# A minibinder against a Rubrobacter MIP18 family-like domain-containing protein

Target sequence: MPGAEEVRDALREVLDPEYPISLVDLGLIRGVEVDGGVARIKLTYTCMGCPAMDMIQDDIRERLLRMEGIEEVDIEVVWDSWSRRDITPLGRKKLREVGVV

Starting binder: DLIREARRAPPVPFVRSEAEVDAFRRRYERVVDEMLREAGGSPWLRRLAILYGRYGAAILELQLDPSMPGYARDKQRRADRLLRLFEIERSR

In silico complex, binder last:
Amino acid sequence: MPGAEEVRDALREVLDPEYPISLVDLGLIRGVEVDGGVARIKLTYTCMGCPAMDMIQDDIRERLLRMEGIEEVDIEVVWDSWSRRDITPLGRKKLREVGVV
Amino acid sequence: DLIREARRAPPVPFVRSEAEVDAFRRRYERVVDEMLREAGGSPWLRRLAILYGRYGAAILELQLDPSMPGYARDKQRRADRLLRLFEIERSR
Repeated sequence: MPGAEEVRDALREVLDPEYPISLVDLGLIRGVEVDGGVARIKLTYTCMGCPAMDMIQDDIRERLLRMEGIEEVDIEVVWDSWSRRDITPLGRKKLREVGVV
Repeated sequence: DLIREARRAPPVPFVRSEAEVDAFRRRYERVVDEMLREAGGSPWLRRLAILYGRYGAAILELQLDPSMPGYARDKQRRADRLLRLFEIERSR
């Protein structure tokens, strides 16, 4: 049975389509819990009215439902303040290597 | 090419006639079609094209509301970044 740490690690494989680094490194994952085969994700976005919202949620569900023992994904959108300071040091390094910034 | 021309295009200004809105909409649609053709089977490039089109639609809606110019400019900057990212990724 995967736990919260394993789910969070899986989310490191899910990239934001606008900032091509993981959702974890971009600082969009604000909570991870696993309860009886249900992965509960608290997710934020870089701006209000993000047109990529459905793509990101679909990618999270697709990645996590491939995990043995995960039967359902529940995503709660939270409106925590997000800023570039939430990007991890590794995420900032990867963004500089891409040259988009 | 249409993608390079789109990167050079000036920002969409506010207060537009219906004909100008239609012309900008058609321009975004042509660029998206070109991006999708070049993306082929690449899921990443296809997503950039789809997002570019969604930003274009949002920009046009905001340009019809003069009380929200900052949001329109932010969407334009993000759309320009998507074009740059597409160019970078397709050359790899």

All structures and binding effects described here were computed, and none was measured.

## Helix 4 and the target's loops

Round 1 put phenylalanine in place of binder Tyr71, which had no steady contact with the target. Put simply, the binder was predicted to stick about as tightly as before. Phe71 made no steady contact either, so the lost hydroxyl probably mattered little. The starting design remained the baseline.

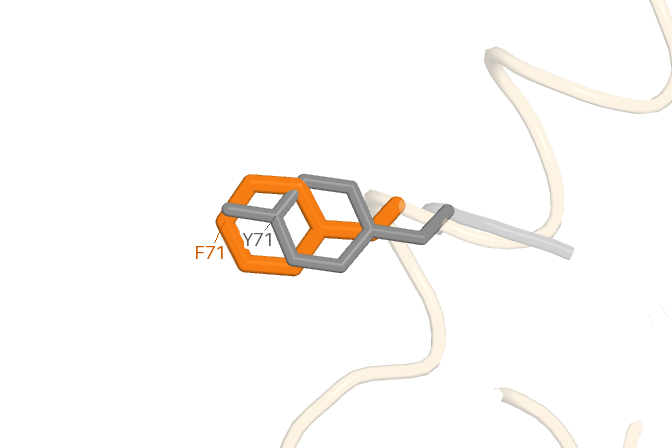
Phenylalanine in place of binder Tyr71, old side chain gray and new orange, with no target residue near enough to appear in blue. These views use one predicted model apiece and draw its polar contacts as dashes; some don't hold up in repeat predictions, and the text doesn't count them.

Round 2 tried phenylalanine in place of binder Leu85, which rested against target Pro20 and Val100. Per the model, this probably impaired recognition, and it was dropped. The variant could not be placed reliably on the target. A rigid ring may have fitted poorly where leucine had sat.

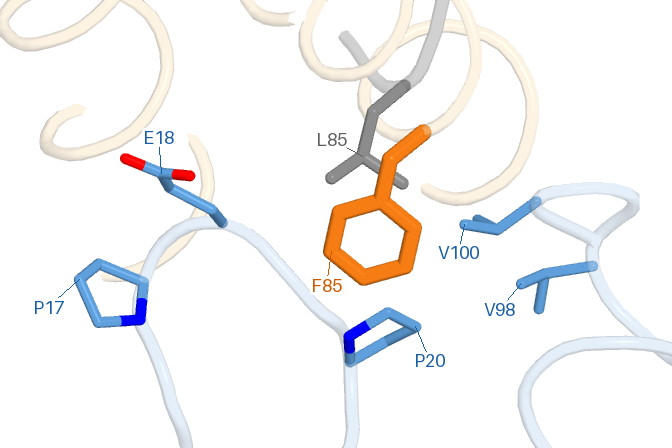
Phenylalanine in place of binder Leu85, with target Pro17, Glu18, Pro20, Val98 and Val100.

Round 3 combined alanine in place of binder Glu38, which had no steady target contact, with phenylalanine in place of Lys75, which grazed target Met48 and Gly49. The pair left a stronger predicted binder and entered the baseline. Ala38 stayed clear of the target, while Phe75 packed against target Cys47. Binder Arg81 gained a hydrogen bond to target Tyr19, and binder Trp44 lost touch with target Pro20. A ring plausibly suited this largely nonpolar loop better than a charge, but neither substitution was tested alone.

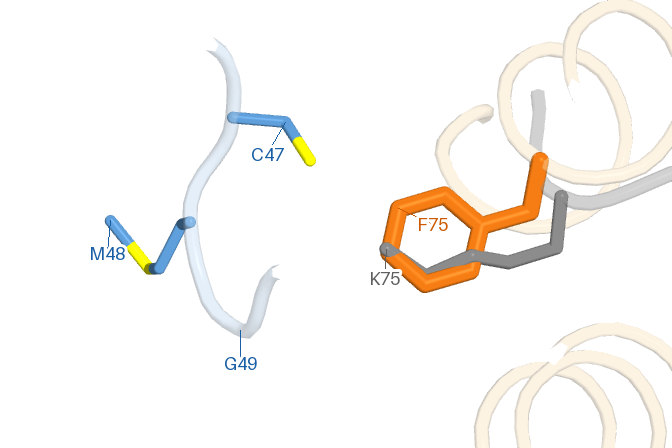
Phenylalanine in place of binder Lys75, with target Cys47, Met48 and Gly49.

Round 4 placed methionine at binder Arg81, which hydrogen-bonded to target Tyr19 and lay against that residue and Val100. The binder was predicted to stick far less tightly, so arginine stayed. No dependable pose emerged. Methionine offered a long chain but no charged, hydrogen-bonding tip, which was probably the important part.

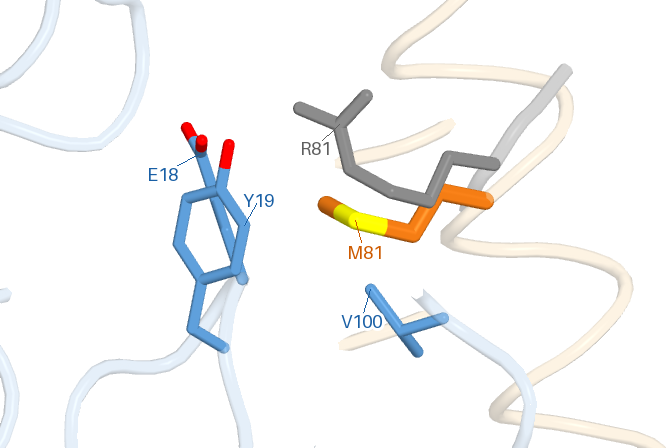
Methionine in place of binder Arg81, with target Glu18, Tyr19 and Val100.

## Around target Pro17 and Glu18

Round 5 tested valine in place of binder Leu82, which packed against target Glu18. Per the model, recognition probably suffered badly, and leucine was retained. The position of the bound variant was uncertain. Valine, shorter and less favorable in a helix, may have failed to reproduce leucine's fit.

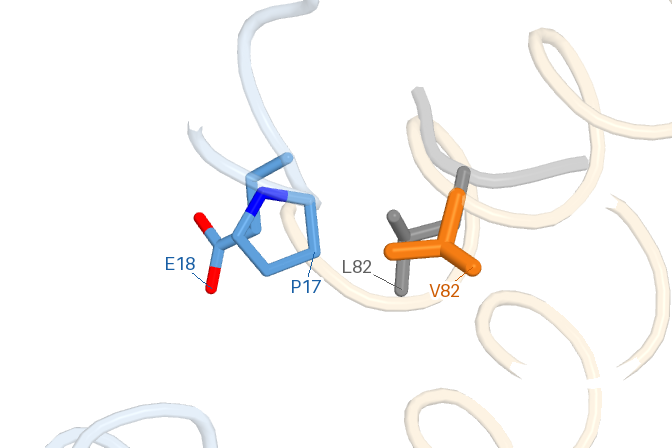
Valine in place of binder Leu82, with target Pro17 and Glu18.

Round 6 introduced histidine in place of binder Leu48, a helix 3 residue that only brushed target Pro17. This left a stronger predicted binder, which became the baseline. His48 hydrogen-bonded to the backbone of target Pro17 and packed against Glu18. Binder Trp44 gained a hydrogen bond to the backbone of target Asp16 and contact with Tyr19 and Pro20, while binder Arg54 let go of target Pro51 and Asp54. The likely benefit was a polar partner for exposed loop backbone, which leucine could not provide.

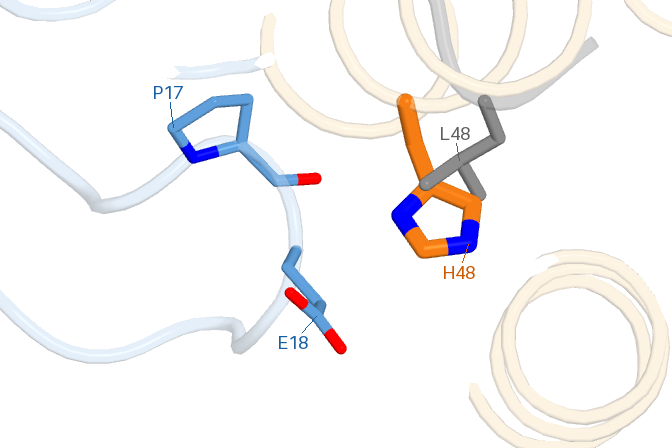
Histidine in place of binder Leu48, with target Pro17 and Glu18.

Round 7 put phenylalanine in place of binder Leu82, still lying against target Glu18. Put simply, the modelled binder stuck much less tightly, and the baseline stood. No trustworthy complex was obtained. With both a smaller and a larger nonpolar residue faring badly, shape seemed to matter here beyond hydrophobicity.

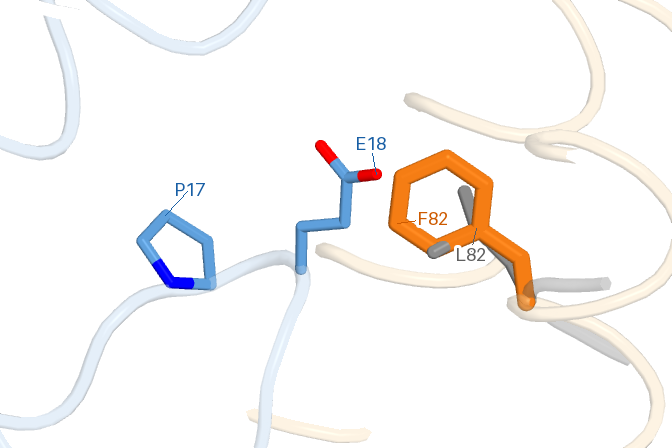
Phenylalanine in place of binder Leu82, with target Pro17 and Glu18.

## Around target Pro51, Met55 and Asp59

Round 8 paired isoleucine in place of binder Arg54, then touching target Met55, with histidine in place of Phe75, then touching target Pro51. Per the model, the pair probably did severe harm to recognition, and both were discarded. The binding arrangement was unresolved. Losing a positive charge near target Asp54 or making the ring at binder position 75 more polar could each have been responsible.

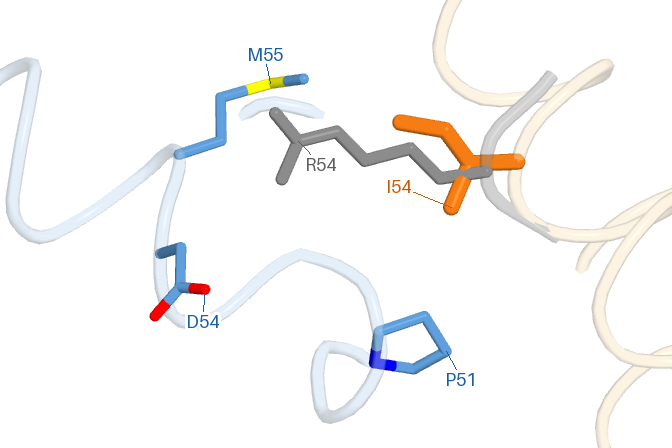
Isoleucine in place of binder Arg54, with target Pro51, Asp54 and Met55.

Round 9 tried tryptophan in place of binder Arg47, which packed against target Met55 and formed a salt bridge with Asp59. This left a far weaker predicted binder and was not kept. The variant found no convincing placement. Tryptophan had ample nonpolar surface for the methionine, but could not pair charges with the aspartate, a likely cause.

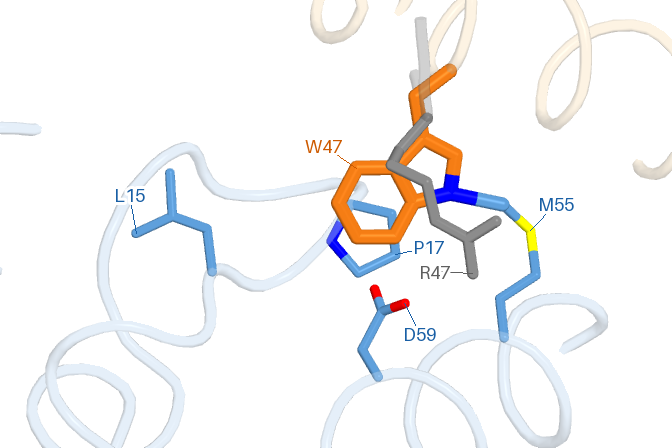
Tryptophan in place of binder Arg47, with target Leu15, Pro17, Met55 and Asp59.

Round 10 tested tyrosine in place of binder Leu51, which nestled among target Pro17, Glu18, Pro51, Ala52 and Met55. The binder was predicted to hold on far less tightly, so leucine stayed. Tyr51 kept most of those neighbors, traded target Pro51 for Cys50 and hydrogen-bonded to Glu18. Binder Arg54 regained its salt bridge with target Asp54, but binder Arg47 slipped off target Met55. The larger ring probably disturbed a snug fit, at a cost the added polar bonds did not repay.

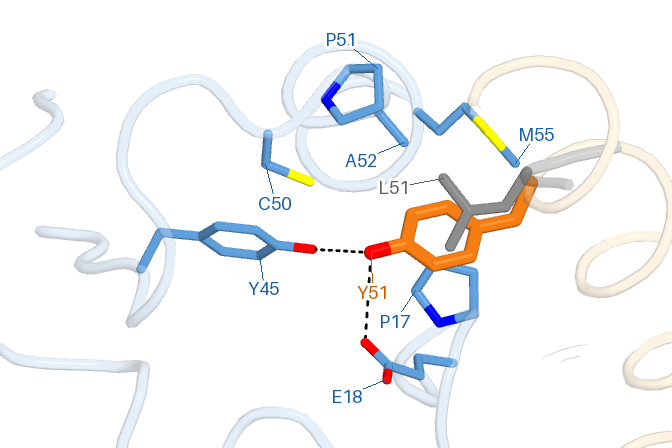
Tyrosine in place of binder Leu51, with target Pro17, Glu18, Tyr45, Cys50, Pro51, Ala52 and Met55.

Round 11 put histidine in place of binder Arg47, the partner of target Met55 and Asp59. Per the model, this probably impaired recognition greatly, and it was set aside. The pose was unreliable. Histidine is short and mostly neutral, so this result, like that for tryptophan, suggested a need for arginine's reach and charge.

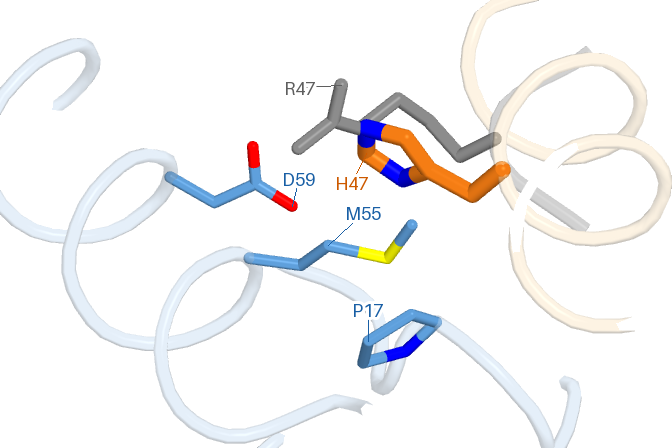
Histidine in place of binder Arg47, with target Pro17, Met55 and Asp59.

## The target's Leu15 to Pro20 loop and the Val98 region

Round 12 introduced glutamate in place of binder Leu82, the neighbor of target Glu18. This left a much weaker predicted binder, and the baseline was unchanged. No pose could be trusted. Repulsion between the glutamates may have contributed, though the valine and phenylalanine results pointed to a broader need for leucine's shape.

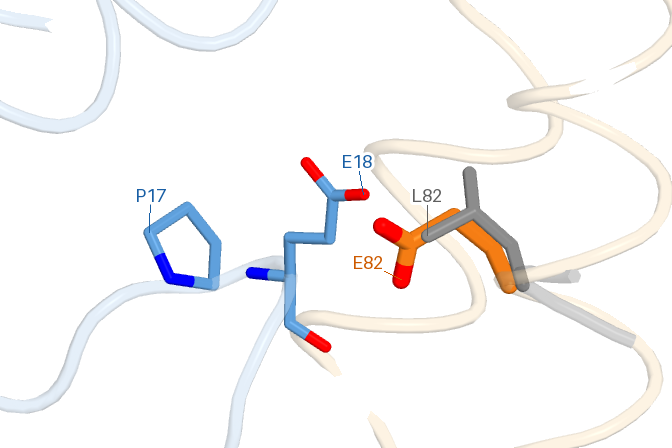
Glutamate in place of binder Leu82, laid onto the earlier design's pose, with target Pro17 and Glu18.

Round 13 tried tryptophan in place of binder Ile88, which rested on target Val98. Put simply, the binder was expected to stick far less tightly, and isoleucine was retained. Trp88 still touched target Val98, and binder Arg54 recovered its contacts with target Pro51 and Asp54. However, binder Trp44 and His48 lost their hydrogen bonds to the target backbone, and His48 no longer packed against target Glu18. The bulky ring may have tilted the binder away from that loop.

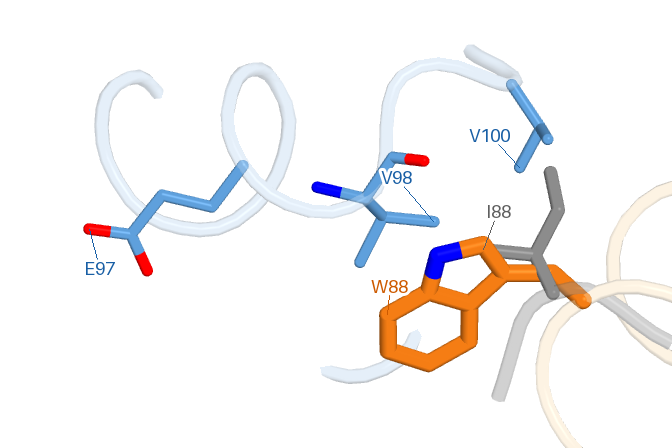
Tryptophan in place of binder Ile88, with target Glu97, Val98 and Val100.

Round 14 combined phenylalanine in place of binder Leu85, now against target Tyr19 and Val98, with serine in place of Glu89, which touched target Pro20. Per the model, recognition probably deteriorated sharply, and neither was kept. The complex was poorly defined. Phe85 had already been unfavorable alone in an earlier background, but the serine's share could not be determined.

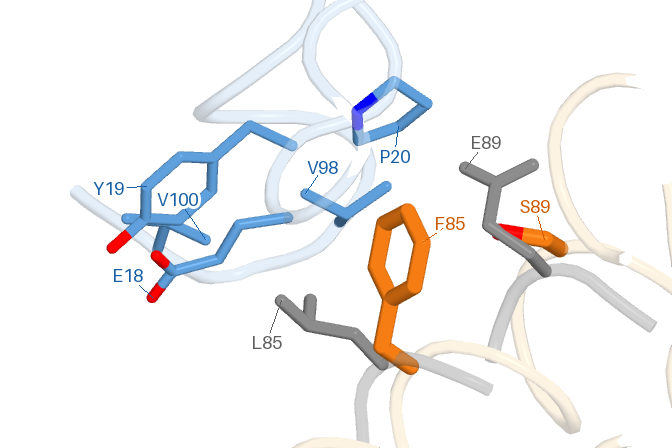
Phenylalanine and serine in place of binder Leu85 and Glu89, laid onto the earlier design's pose, with target Glu18, Tyr19, Pro20, Val98 and Val100.

Round 15 paired tryptophan in place of binder Arg78, which lay against target Cys47, with phenylalanine in place of Arg81, which now formed a salt bridge with target Glu18 and a hydrogen bond with Tyr19. Together they left a far weaker predicted binder and were dropped. No credible pose was found. Removing positive charge near target Glu18 was a plausible cause, consistent with round 4, although the effect of Trp78 alone remained unknown.

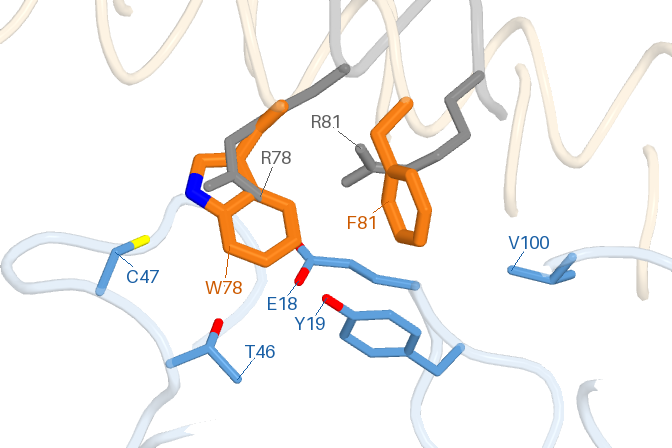
Tryptophan and phenylalanine in place of binder Arg78 and Arg81, with target Glu18, Tyr19, Thr46, Cys47 and Val100.

Round 16 put arginine in place of binder Trp44, which covered target Leu15, Pro17, Tyr19 and Pro20 and hydrogen-bonded to the backbone of Asp16. The binder was predicted to stick more tightly, and this became the baseline. Arg44 packed only against target Leu15, but hydrogen-bonded to the backbone of both Asp16 and Glu18. Binder Arg54 moved from target Met55 back to Pro51 and Asp54, and binder His48 stopped packing against target Glu18. A flexible, positive hydrogen-bond donor probably suited this acidic loop better than a broad ring.

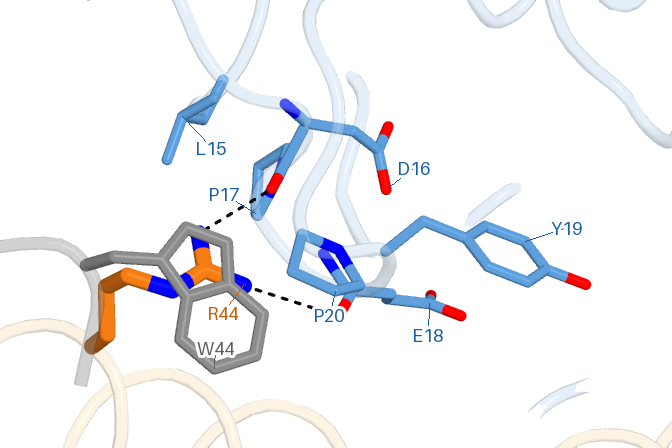
Arginine in place of binder Trp44, with target Leu15, Asp16, Pro17, Glu18, Tyr19 and Pro20.

## The whole interface

The best design came from round 16 and carried Ala38, Arg44, His48 and Phe75. Its interface was modelled with confidence, and its predicted binding was far better than that of the starting design.

Final binder: DLIREARRAPPVPFVRSEAEVDAFRRRYERVVDEMLRAAGGSPRLRRHAILYGRYGAAILELQLDPSMPGYARDFQRRADRLLRLFEIERSR

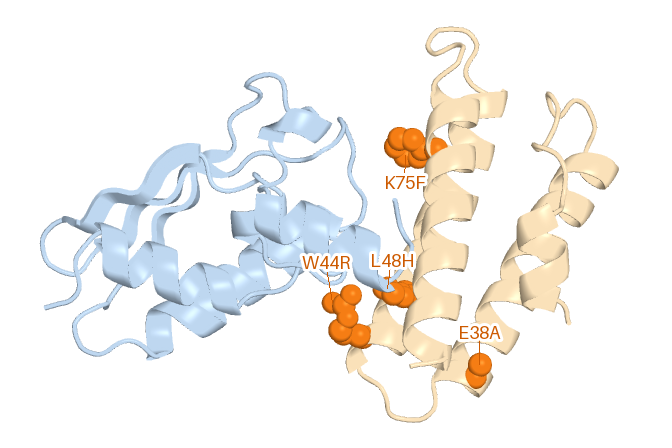
The final complex, with the target pale blue, the binder pale orange and the side chains that differ from the start as orange spheres.

The predictions favored hydrogen-bond donors facing the backbone of the target's Asp16 to Glu18 stretch, supplied by binder Arg44 and His48. They also favored long, positive side chains opposite target acids: binder Arg47 at target Asp59, and binder Arg81 at target Glu18 and Tyr19. Binder Arg54 paired with target Asp54, though that bridge came and went without tracking the outcome. Binder Arg78 hydrogen-bonded to target Thr46 and binder Tyr55 to target Glu18, but neither was tested alone.

For packing, the predictions favored medium-sized aliphatic residues: binder Leu51 among target Pro17, Pro51, Ala52 and Met55, binder Leu82 and Leu85 against the target's Glu18 loop, and binder Ile88 on target Val98. They argued against aromatic rings at these positions, against shortening binder Leu82 or making it acidic, and against removing the charge of binder Arg47 or Arg81.